Editing a minibinder against a dehydratase

The target is 3-hydroxyacyl-[acyl-carrier-protein] dehydratase from Periweissella.

Target sequence: MSDEVILDSVAIQKILPHRYPMLMIDQVVGLEPGVSCTAIKNVSVNEEIFVGHFPGDPVLPGAFVIEALAQTGAVALLSMPEFEGKTAYFGGIKTAKFRKMSKPGTQLRLEVTLDKIRGNIGQGKGIAYIGTKKAVDAELTFVIG

Starting binder sequence: SRREELFEEILKHFPPEQREEFKRLYKELRNTDIAEEAFEIILAALSGEPYNDDDDYRPSTMSPKSILHFLKLQLRSYRAYR

Modelled complex:
Amino acid sequence: MSDEVILDSVAIQKILPHRYPMLMIDQVVGLEPGVSCTAIKNVSVNEEIFVGHFPGDPVLPGAFVIEALAQTGAVALLSMPEFEGKTAYFGGIKTAKFRKMSKPGTQLRLEVTLDKIRGNIGQGKGIAYIGTKKAVDAELTFVIG
Amino acid sequence: SRREELFEEILKHFPPEQREEFKRLYKELRNTDIAEEAFEIILAALSGEPYNDDDDYRPSTMSPKSILHFLKLQLRSYRAYR
Repeated sequence: MSDEVILDSVAIQKILPHRYPMLMIDQVVGLEPGVSCTAIKNVSVNEEIFVGHFPGDPVLPGAFVIEALAQTGAVALLSMPEFEGKTAYFGGIKTAKFRKMSKPGTQLRLEVTLDKIRGNIGQGKGIAYIGTKKAVDAELTFVIG
Repeated sequence: SRREELFEEILKHFPPEQREEFKRLYKELRNTDIAEEAFEIILAALSGEPYNDDDDYRPSTMSPKSILHFLKLQLRSYRAYR
């Protein structure tokens, strides 16, 4: 399988303000500005969060997967010419469903599709996959500033 | 304010002995533009539908310690960007 890398980590940092240690997405492998973004996060045993979540049983906390989805959606929004140089703030979540745990060694495929953009507010649906199975899905709202 | 409301709601998830650390971290976050979004993400993780395939081993999606780690990482990222 070869998803071509559209944006590597350096390119992502030119779009997003997130830096180590909260830059969650490693690569963008699908991008249609204003419409959708597909990103990859590799969950590594070496992440600090696993010291406490949970001792002897490392599981990536749900908030980190949602943060990764938020960053994926922000790429779709901020890659639009009219929003270049702006910041996308996370405006809220309507729903969140946690179906499968993400553990070290897991590759998350993060797919966000934007449903509507009205002024400076964007809305979309995000799904994190492990292989073919949905691990997390949520409805996301962004505020562009 | 909204960030105070979110802070108070998250605080309820901490045992009393861990609340002071969260309160100290809030003082650092309250002056940043990332506080509300970080808190919204935490509450969504805490209130979302729990894992439904294995009831015996479905802990909360976050612990008090993981909440503190998430916020510390958010602050470090915020401070690294300029």

Every structure and binding outcome here is a computed prediction, and none is a measurement.

1. The first mutant carries D33→E, A44→V and N52→P. Binder D33 hydrogen-bonds to target Y89, binder A44 rests on target I93, and binder N52 grazes target F98. What is the predicted net effect on binding? Essentially none, so the starting design stays. E33 and V44 keep the same partners, and P52 only skims target F98 and R99, while some packing is lost elsewhere. The edits seem to be tolerated without adding anything useful.

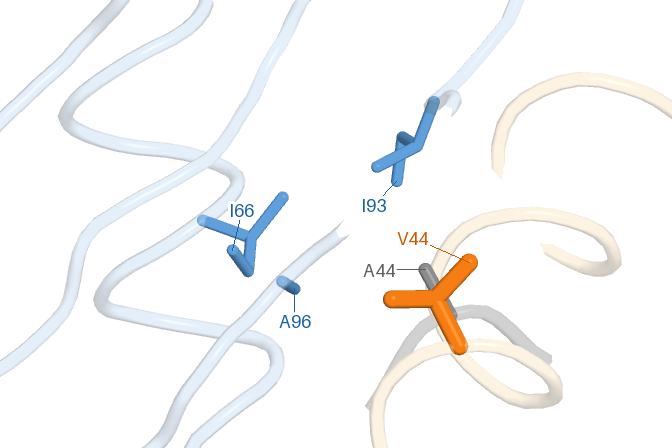
Binder A44→V beside target I66, I93 and A96, with the old side chain gray, the new one orange and target residues blue. Dashes in these pictures mark polar contacts in a single prediction; the discussion ignores those that don't recur across predictions.

2. Binder M62 lies against target P61 and A63, and binder Y81 against target P17 and R19. What are M62→Q and Y81→D likely to do to predicted binding? Diminish it greatly, and neither is kept. The mutant cannot be placed reliably on the target, so its contacts are unknown. Trading two largely nonpolar side chains for polar ones plausibly removes useful packing, though either edit could be responsible.

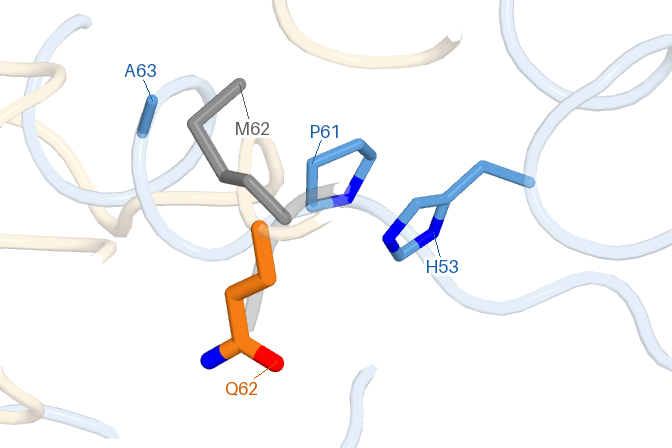
Binder M62→Q, laid onto the earlier design's pose, near target H53, P61 and A63.

3. Now take E40→K, L73→F and Y81→R. Binder E40 brushes target I93, binder L73 in helix 4 meets target P21, M22 and F64, and binder Y81 touches target P17 and R19. Is this mutant predicted to be the better binder? Yes, and it becomes the best design so far. K40 lies along target F90 and hydrogen-bonds to the backbone of target G91. F73 keeps the leucine's partners and adds target E48 and I49, while R81 retains only target P17. The ring may fill this mostly hydrophobic patch more fully, but the edits cannot be credited separately here.

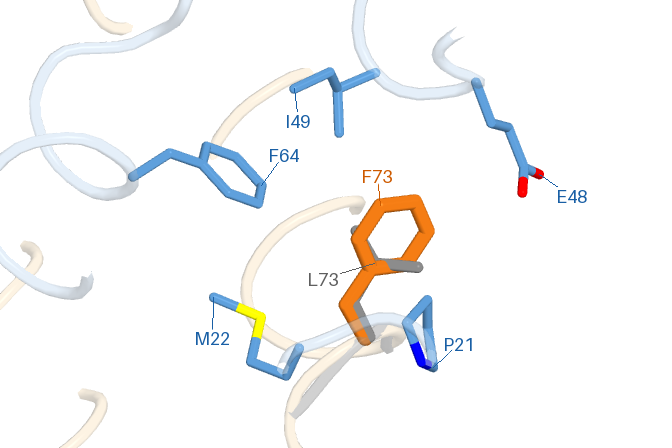
Binder L73→F among target P21, M22, E48, I49 and F64.

4. Next come R58→E, F73→V and R82→G. Binder R58 skims target F98, binder F73 occupies the patch just described, and binder R82 has no lasting contact. Is the mutant predicted to strengthen or weaken binding? To weaken it severely, so it is set aside. No dependable bound structure emerges. Valine may be too short to span what the ring covers, although the loss of the arginines could also matter.

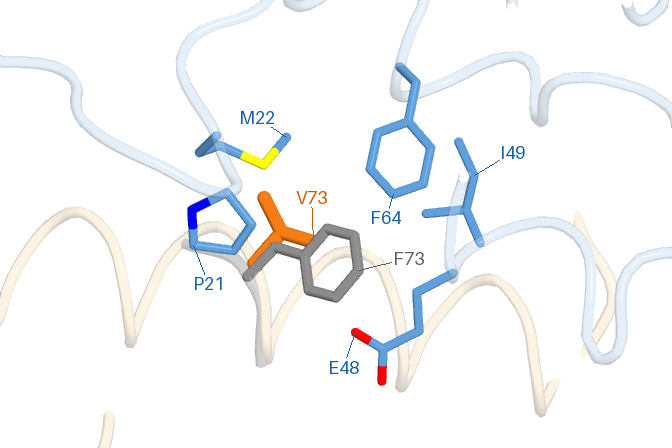
Binder F73→V, overlaid on the earlier design's pose, with target P21, M22, E48, I49 and F64.

5. Binder E37, in helix 3, leans on target F90. With E37→S alone, does the binder gain or lose predicted affinity? It gains, and the edit is carried forward. S37 still touches target F90 and now hydrogen-bonds to its backbone. Elsewhere, binder D33 settles against target Y89, binder P59 meets target F54, and binder S66 hydrogen-bonds to target H53. A short hydroxyl side chain probably suits the backbone of this target strand better than a long acidic one.

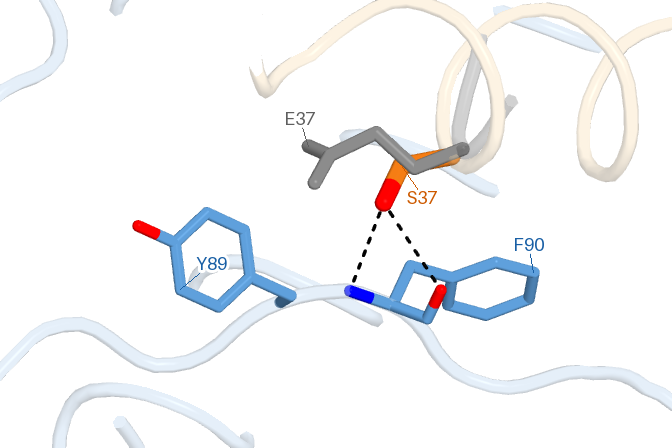
Binder E37→S next to target Y89 and F90.

6. Binder R76, in helix 4, touches target P21 and forms a salt bridge with target E48. What is the net effect of R76→Y on modelled binding? A large loss, so arginine stays. Y76 contacts target Y20 and P21, but the salt bridge is gone, along with some packing elsewhere. A neutral ring apparently cannot make up for a positive charge paired with the target's glutamate.

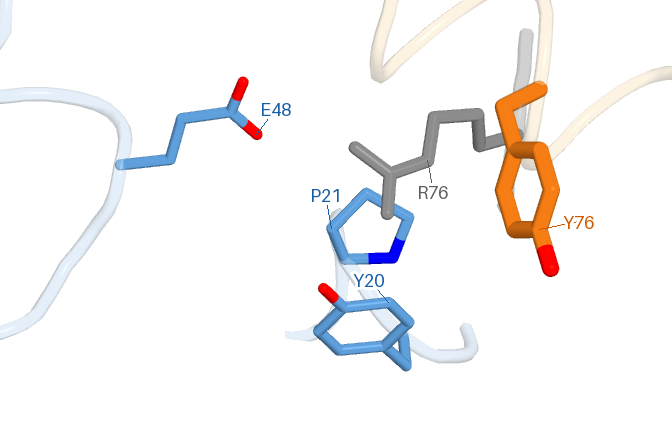
Binder R76→Y with target Y20, P21 and E48.

7. Consider A45→S, P59→E and S77→Q. Binder A45 sits against target G62 and A63, and binder P59 against target F54 and M101. Binder S77 touches target M22 and hydrogen-bonds to the backbone of target R19. What is this set expected to do to binding? Diminish it sharply, and it is dropped. The binder shifts: S45 meets target F98, E59 hardly reaches target M101, and Q77 hydrogen-bonds to target H18 and E67. Binder D33 and K40 lose hold of target Y89 and F90, respectively, which may outweigh the new bonds.

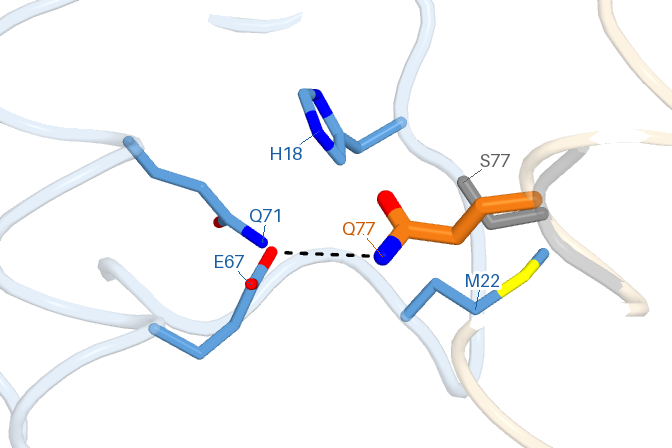
Binder S77→Q, with the old binder laid onto the new pose, near target H18, M22, E67 and Q71.

8. This mutant combines F14→I, G48→A and K65→E. Binder F14 makes no steady contact, binder G48 grazes target A96 and F98, and binder K65 grazes target V51 and G52. Is it predicted to bind better than the best design so far? Yes, and all three edits are kept. A48 now nestles against target A96 and F98, E65 meets target G52, and I14 stays off the interface. Salt bridges appear from binder D56 to target K103 and from binder R58 to target D57. The added methyl group and these charge pairs may each help, but no edit is tested alone.

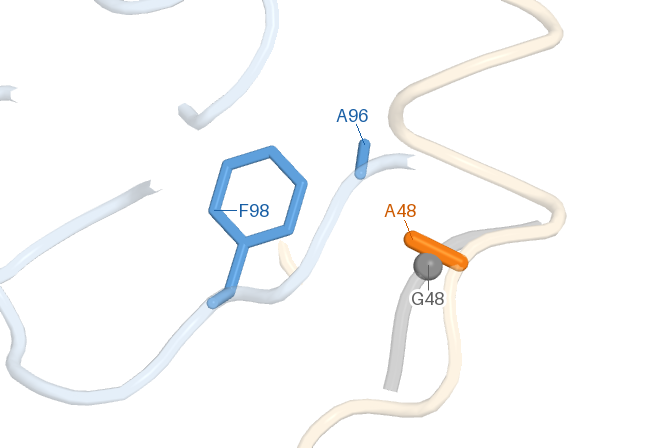
Binder G48→A beside target A96 and F98.

9. Binder K40 contacts target F90 and the G91 backbone, and binder I42 brushes target A63. Binder R58 now touches target F54 and M101 while pairing with target D57. Are K40→Y, I42→M and R58→W predicted to strengthen or weaken binding? To weaken it greatly, so none is retained. Y40 spreads over target F90, G91 and G92 without the hydrogen bond, and M42 remains marginal. W58 touches target D57 and M101 but cannot form a salt bridge, and binder D56 parts from target K103. Aromatic bulk seems a poor exchange for these polar links.

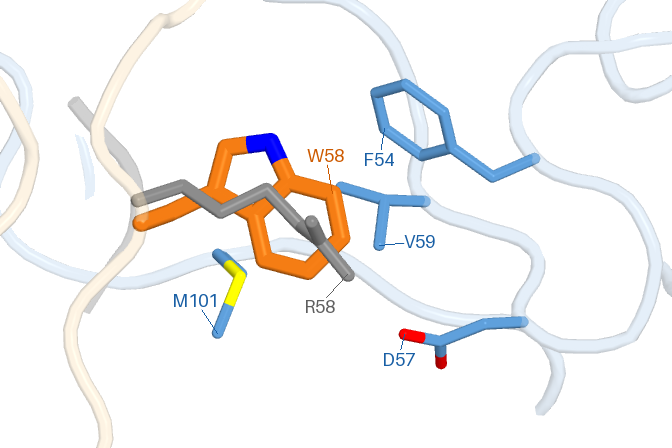
Binder R58→W among target F54, D57, V59 and M101.

10. Suppose the edits are E49→V, R58→I and R81→I. Binder E49 skims target F98, binder R58 bridges to target D57 beside F54 and M101, and binder R81 touches target P17. Does computed affinity rise or fall? It falls a long way, and the mutant is discarded. The binder moves, leaving V49 without a steady partner, I58 on target M101 alone, and I81 on target T87 and Y89. The lost bridge to target D57 may contribute, as may binder D33 and K40 slipping off target Y89 and F90.

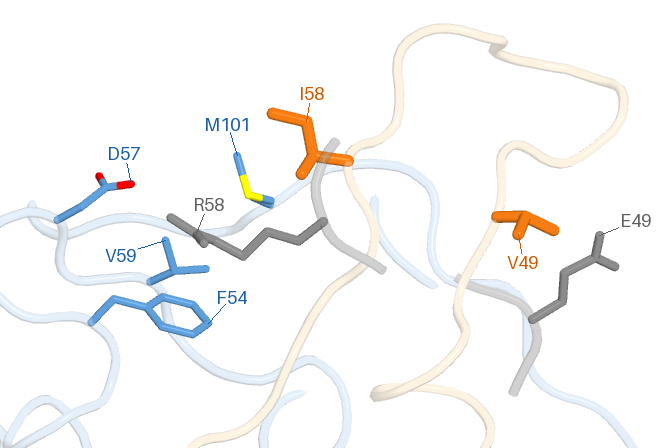
Binder R58→I and E49→V, with target F54, D57, V59 and M101.

11. Binder A45 faces target G62 and A63, binder R58 pairs with target D57, and binder Q74 touches target M22 and hydrogen-bonds to target E67. What net effect on binding is predicted for A45→Y, R58→L and Q74→L? A heavy loss, leaving the best design so far unchanged. There is no trustworthy bound arrangement to inspect. Tyrosine may crowd a site that fits alanine, and the leucines cannot supply the polar interactions they replace.

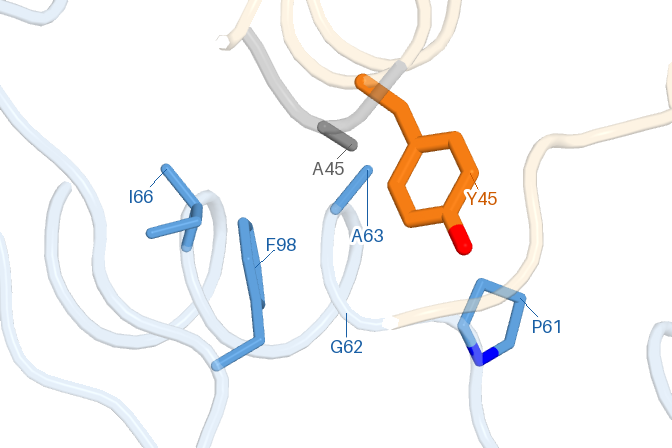
Binder A45→Y near target P61, G62, A63, I66 and F98.

12. Binder F73 spans target P21, M22, E48, I49 and F64. What is F73→M, by itself, likely to do to modelled binding? Diminish it greatly, so phenylalanine remains. M73 keeps target P21, M22 and F64 but misses E48 and I49, just as the original leucine does. Binder S63 also loses its hydrogen bond to target H53. Hydrophobicity alone seems insufficient, and the breadth and rigidity of a ring probably matter.

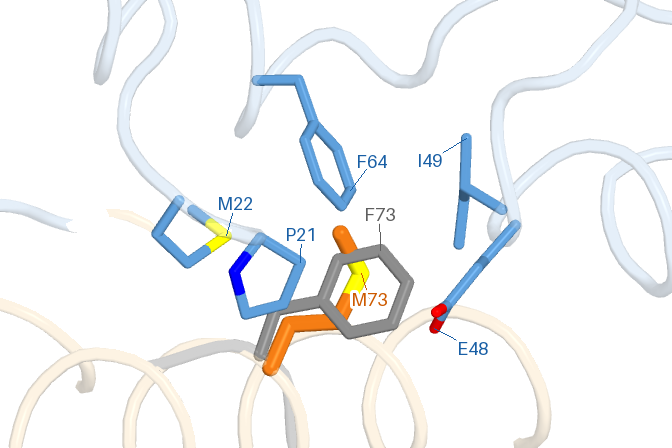
Binder F73→M with target P21, M22, E48, I49 and F64.

13. One helical turn away, binder F70 lies among target M22, A63, F64 and E67. Is the F70→L mutant predicted to be the better binder? No, it is predicted to be far worse, and it is not kept. Its position on the target is too uncertain for contacts to explain the loss. Since leucine is also hydrophobic, the ring's size or flat shape is a reasonable guess at what is missing.

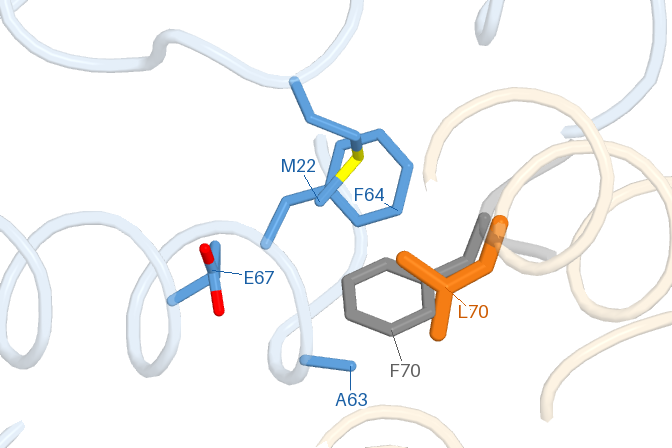
Binder F70→L near target M22, A63, F64 and E67.

14. Turn to E49→A, T61→L and S63→T, all in loop positions. Binder E49 grazes target F98. Binder T61 touches that same residue and makes a backbone hydrogen bond with target G62, while binder S63 hydrogen-bonds to target H53. Is binding predicted to strengthen or weaken? To weaken, so the edits are left behind. A49 has no steady contact, L61 preserves the threonine's interactions, and T63 touches target H53 and F54 without the hydrogen bond. That loss, with the vanished salt bridges to target D57 and K103, may explain the decline.

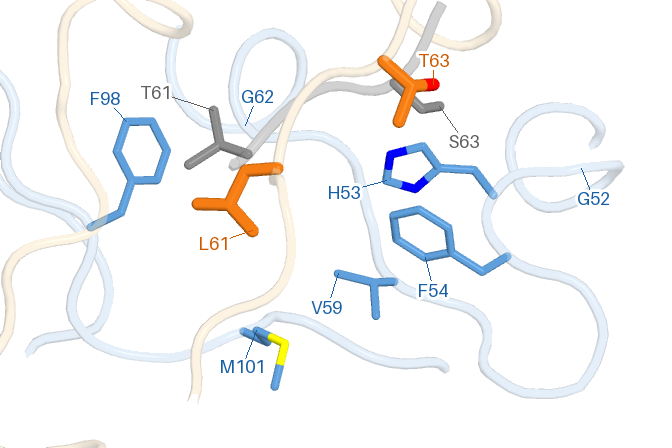
Binder T61→L and S63→T, with target residues including H53, F54, G62 and F98.

15. Binder D53 bonds backbone to backbone with target R99, binder S63 hydrogen-bonds to target H53, and binder R76 pairs with target E48. Do D53→N, S63→A and R76→D bring a gain or a loss in predicted affinity? A large loss, and none goes forward. N53 loses steady contact, while A63 touches target F54 and bonds to target H53 through its own backbone. D76 still meets target P21, but puts a negative charge where target E48 had a positive partner. This fits the R76→Y result, though the other edits may contribute.

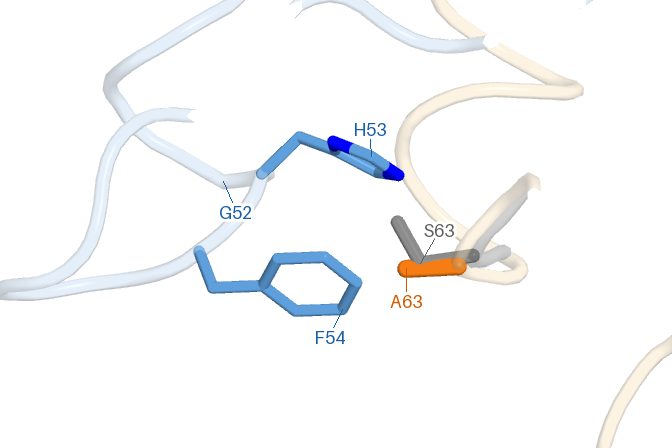
Binder S63→A beside target G52, H53 and F54.

16. Binder A48 rests on target A96 and F98, and binder Q74 touches target M22 and hydrogen-bonds to target E67. What is the computed net effect on binding of A48→L with Q74→F? A steep loss, so both are dropped. L48 has no lasting contact despite its size, and F74 touches target M22 and E67 without a hydrogen bond. Leucine may not fit where alanine does, and the target's glutamate probably prefers a polar neighbor.

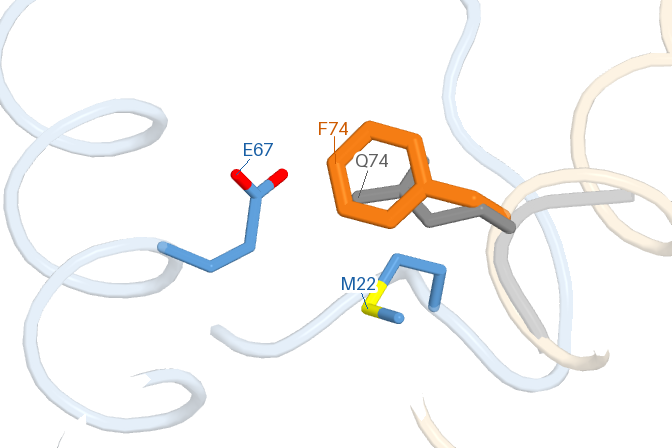
Binder Q74→F next to target M22 and E67.

17. Return to binder F73, set against target P21, M22, E48, I49 and F64. What is F73→Y expected to do to binding? Little or nothing, and the best design so far keeps phenylalanine. Y73 holds all those partners except target E48, and binder D56 loses its salt bridge to target K103. Unlike methionine, tyrosine still reaches target I49, which suggests that the ring is what counts and the hydroxyl adds little.

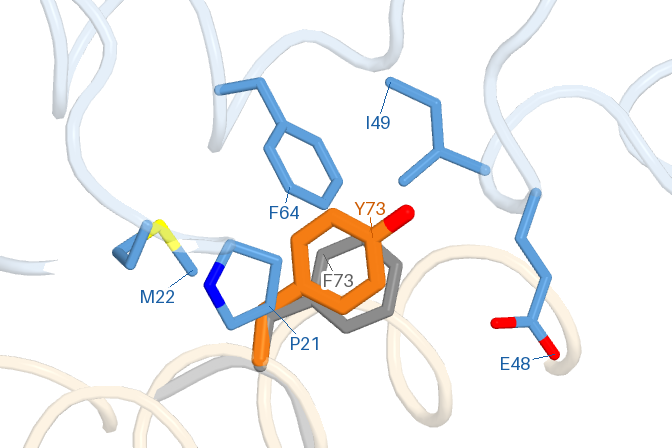
Binder F73→Y among target P21, M22, E48, I49 and F64.

18. Binder N52 only brushes target F98 and R99, while binder S77 touches target M22 and hydrogen-bonds to the backbone of target R19. Is the mutant with N52→V and S77→G predicted to be the better binder? Yes, and both edits are kept. V52 lies against target K97 and R99, and its backbone hydrogen-bonds to those of target F98 and R99. Binder D54 also gains a backbone bond to target R99, while G77 only skims target R19 through M22. Valine favors an extended backbone, so better pairing may outweigh the lost serine bond, although neither edit is isolated.

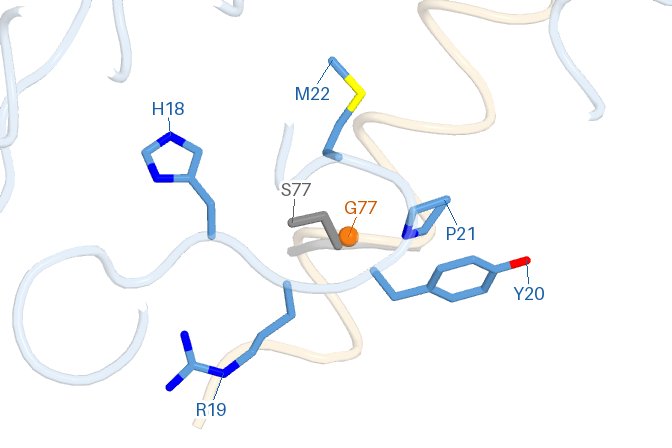
Binder S77→G near target H18, R19, Y20, P21 and M22.

That mutant is the best design overall and is predicted to bind far better than the start, with a confidently modelled interface. It carries F14→I, E37→S, E40→K, G48→A, N52→V, K65→E, L73→F, S77→G and Y81→R.

Final binder sequence: SRREELFEEILKHIPPEQREEFKRLYKELRNTDIAESAFKIILAALSAEPYVDDDDYRPSTMSPESILHFLKFQLRGYRARR

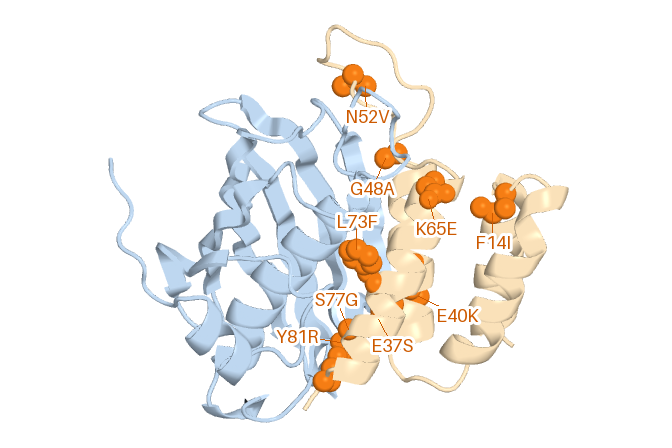
The whole final complex, with the target pale blue, the binder pale orange and side chains that differ from the start as orange spheres.

What, then, does this target want from a binder? The clearest lessons come from single edits. In helix 4, the predictions favor phenylalanine at binder position 70 and phenylalanine or tyrosine at 73, covering the hydrophobic surface around target M22 and F64. They favor arginine at binder position 76, opposite target E48. In helix 3, they favor serine at 37, within hydrogen-bonding reach of the target F90 backbone.

Combined edits give more tentative guidance. The predictions favor alanine at binder positions 45 and 48, methionine at 62, and valine at 52, in a loop that pairs with the backbone of target F98 and R99. They also favor matched polar partners: binder K40 for the target G91 backbone, binder R58 for target D57, binder S63 for target H53, and binder Q74 for target E67.

The predictions disfavor replacing the rings at binder positions 70 and 73 with nonaromatic side chains, or removing the positive charge at 76. With less certainty, they also disfavor bulk at 45 and 48, and trading hydrogen bonds or salt bridges for nonpolar contact alone.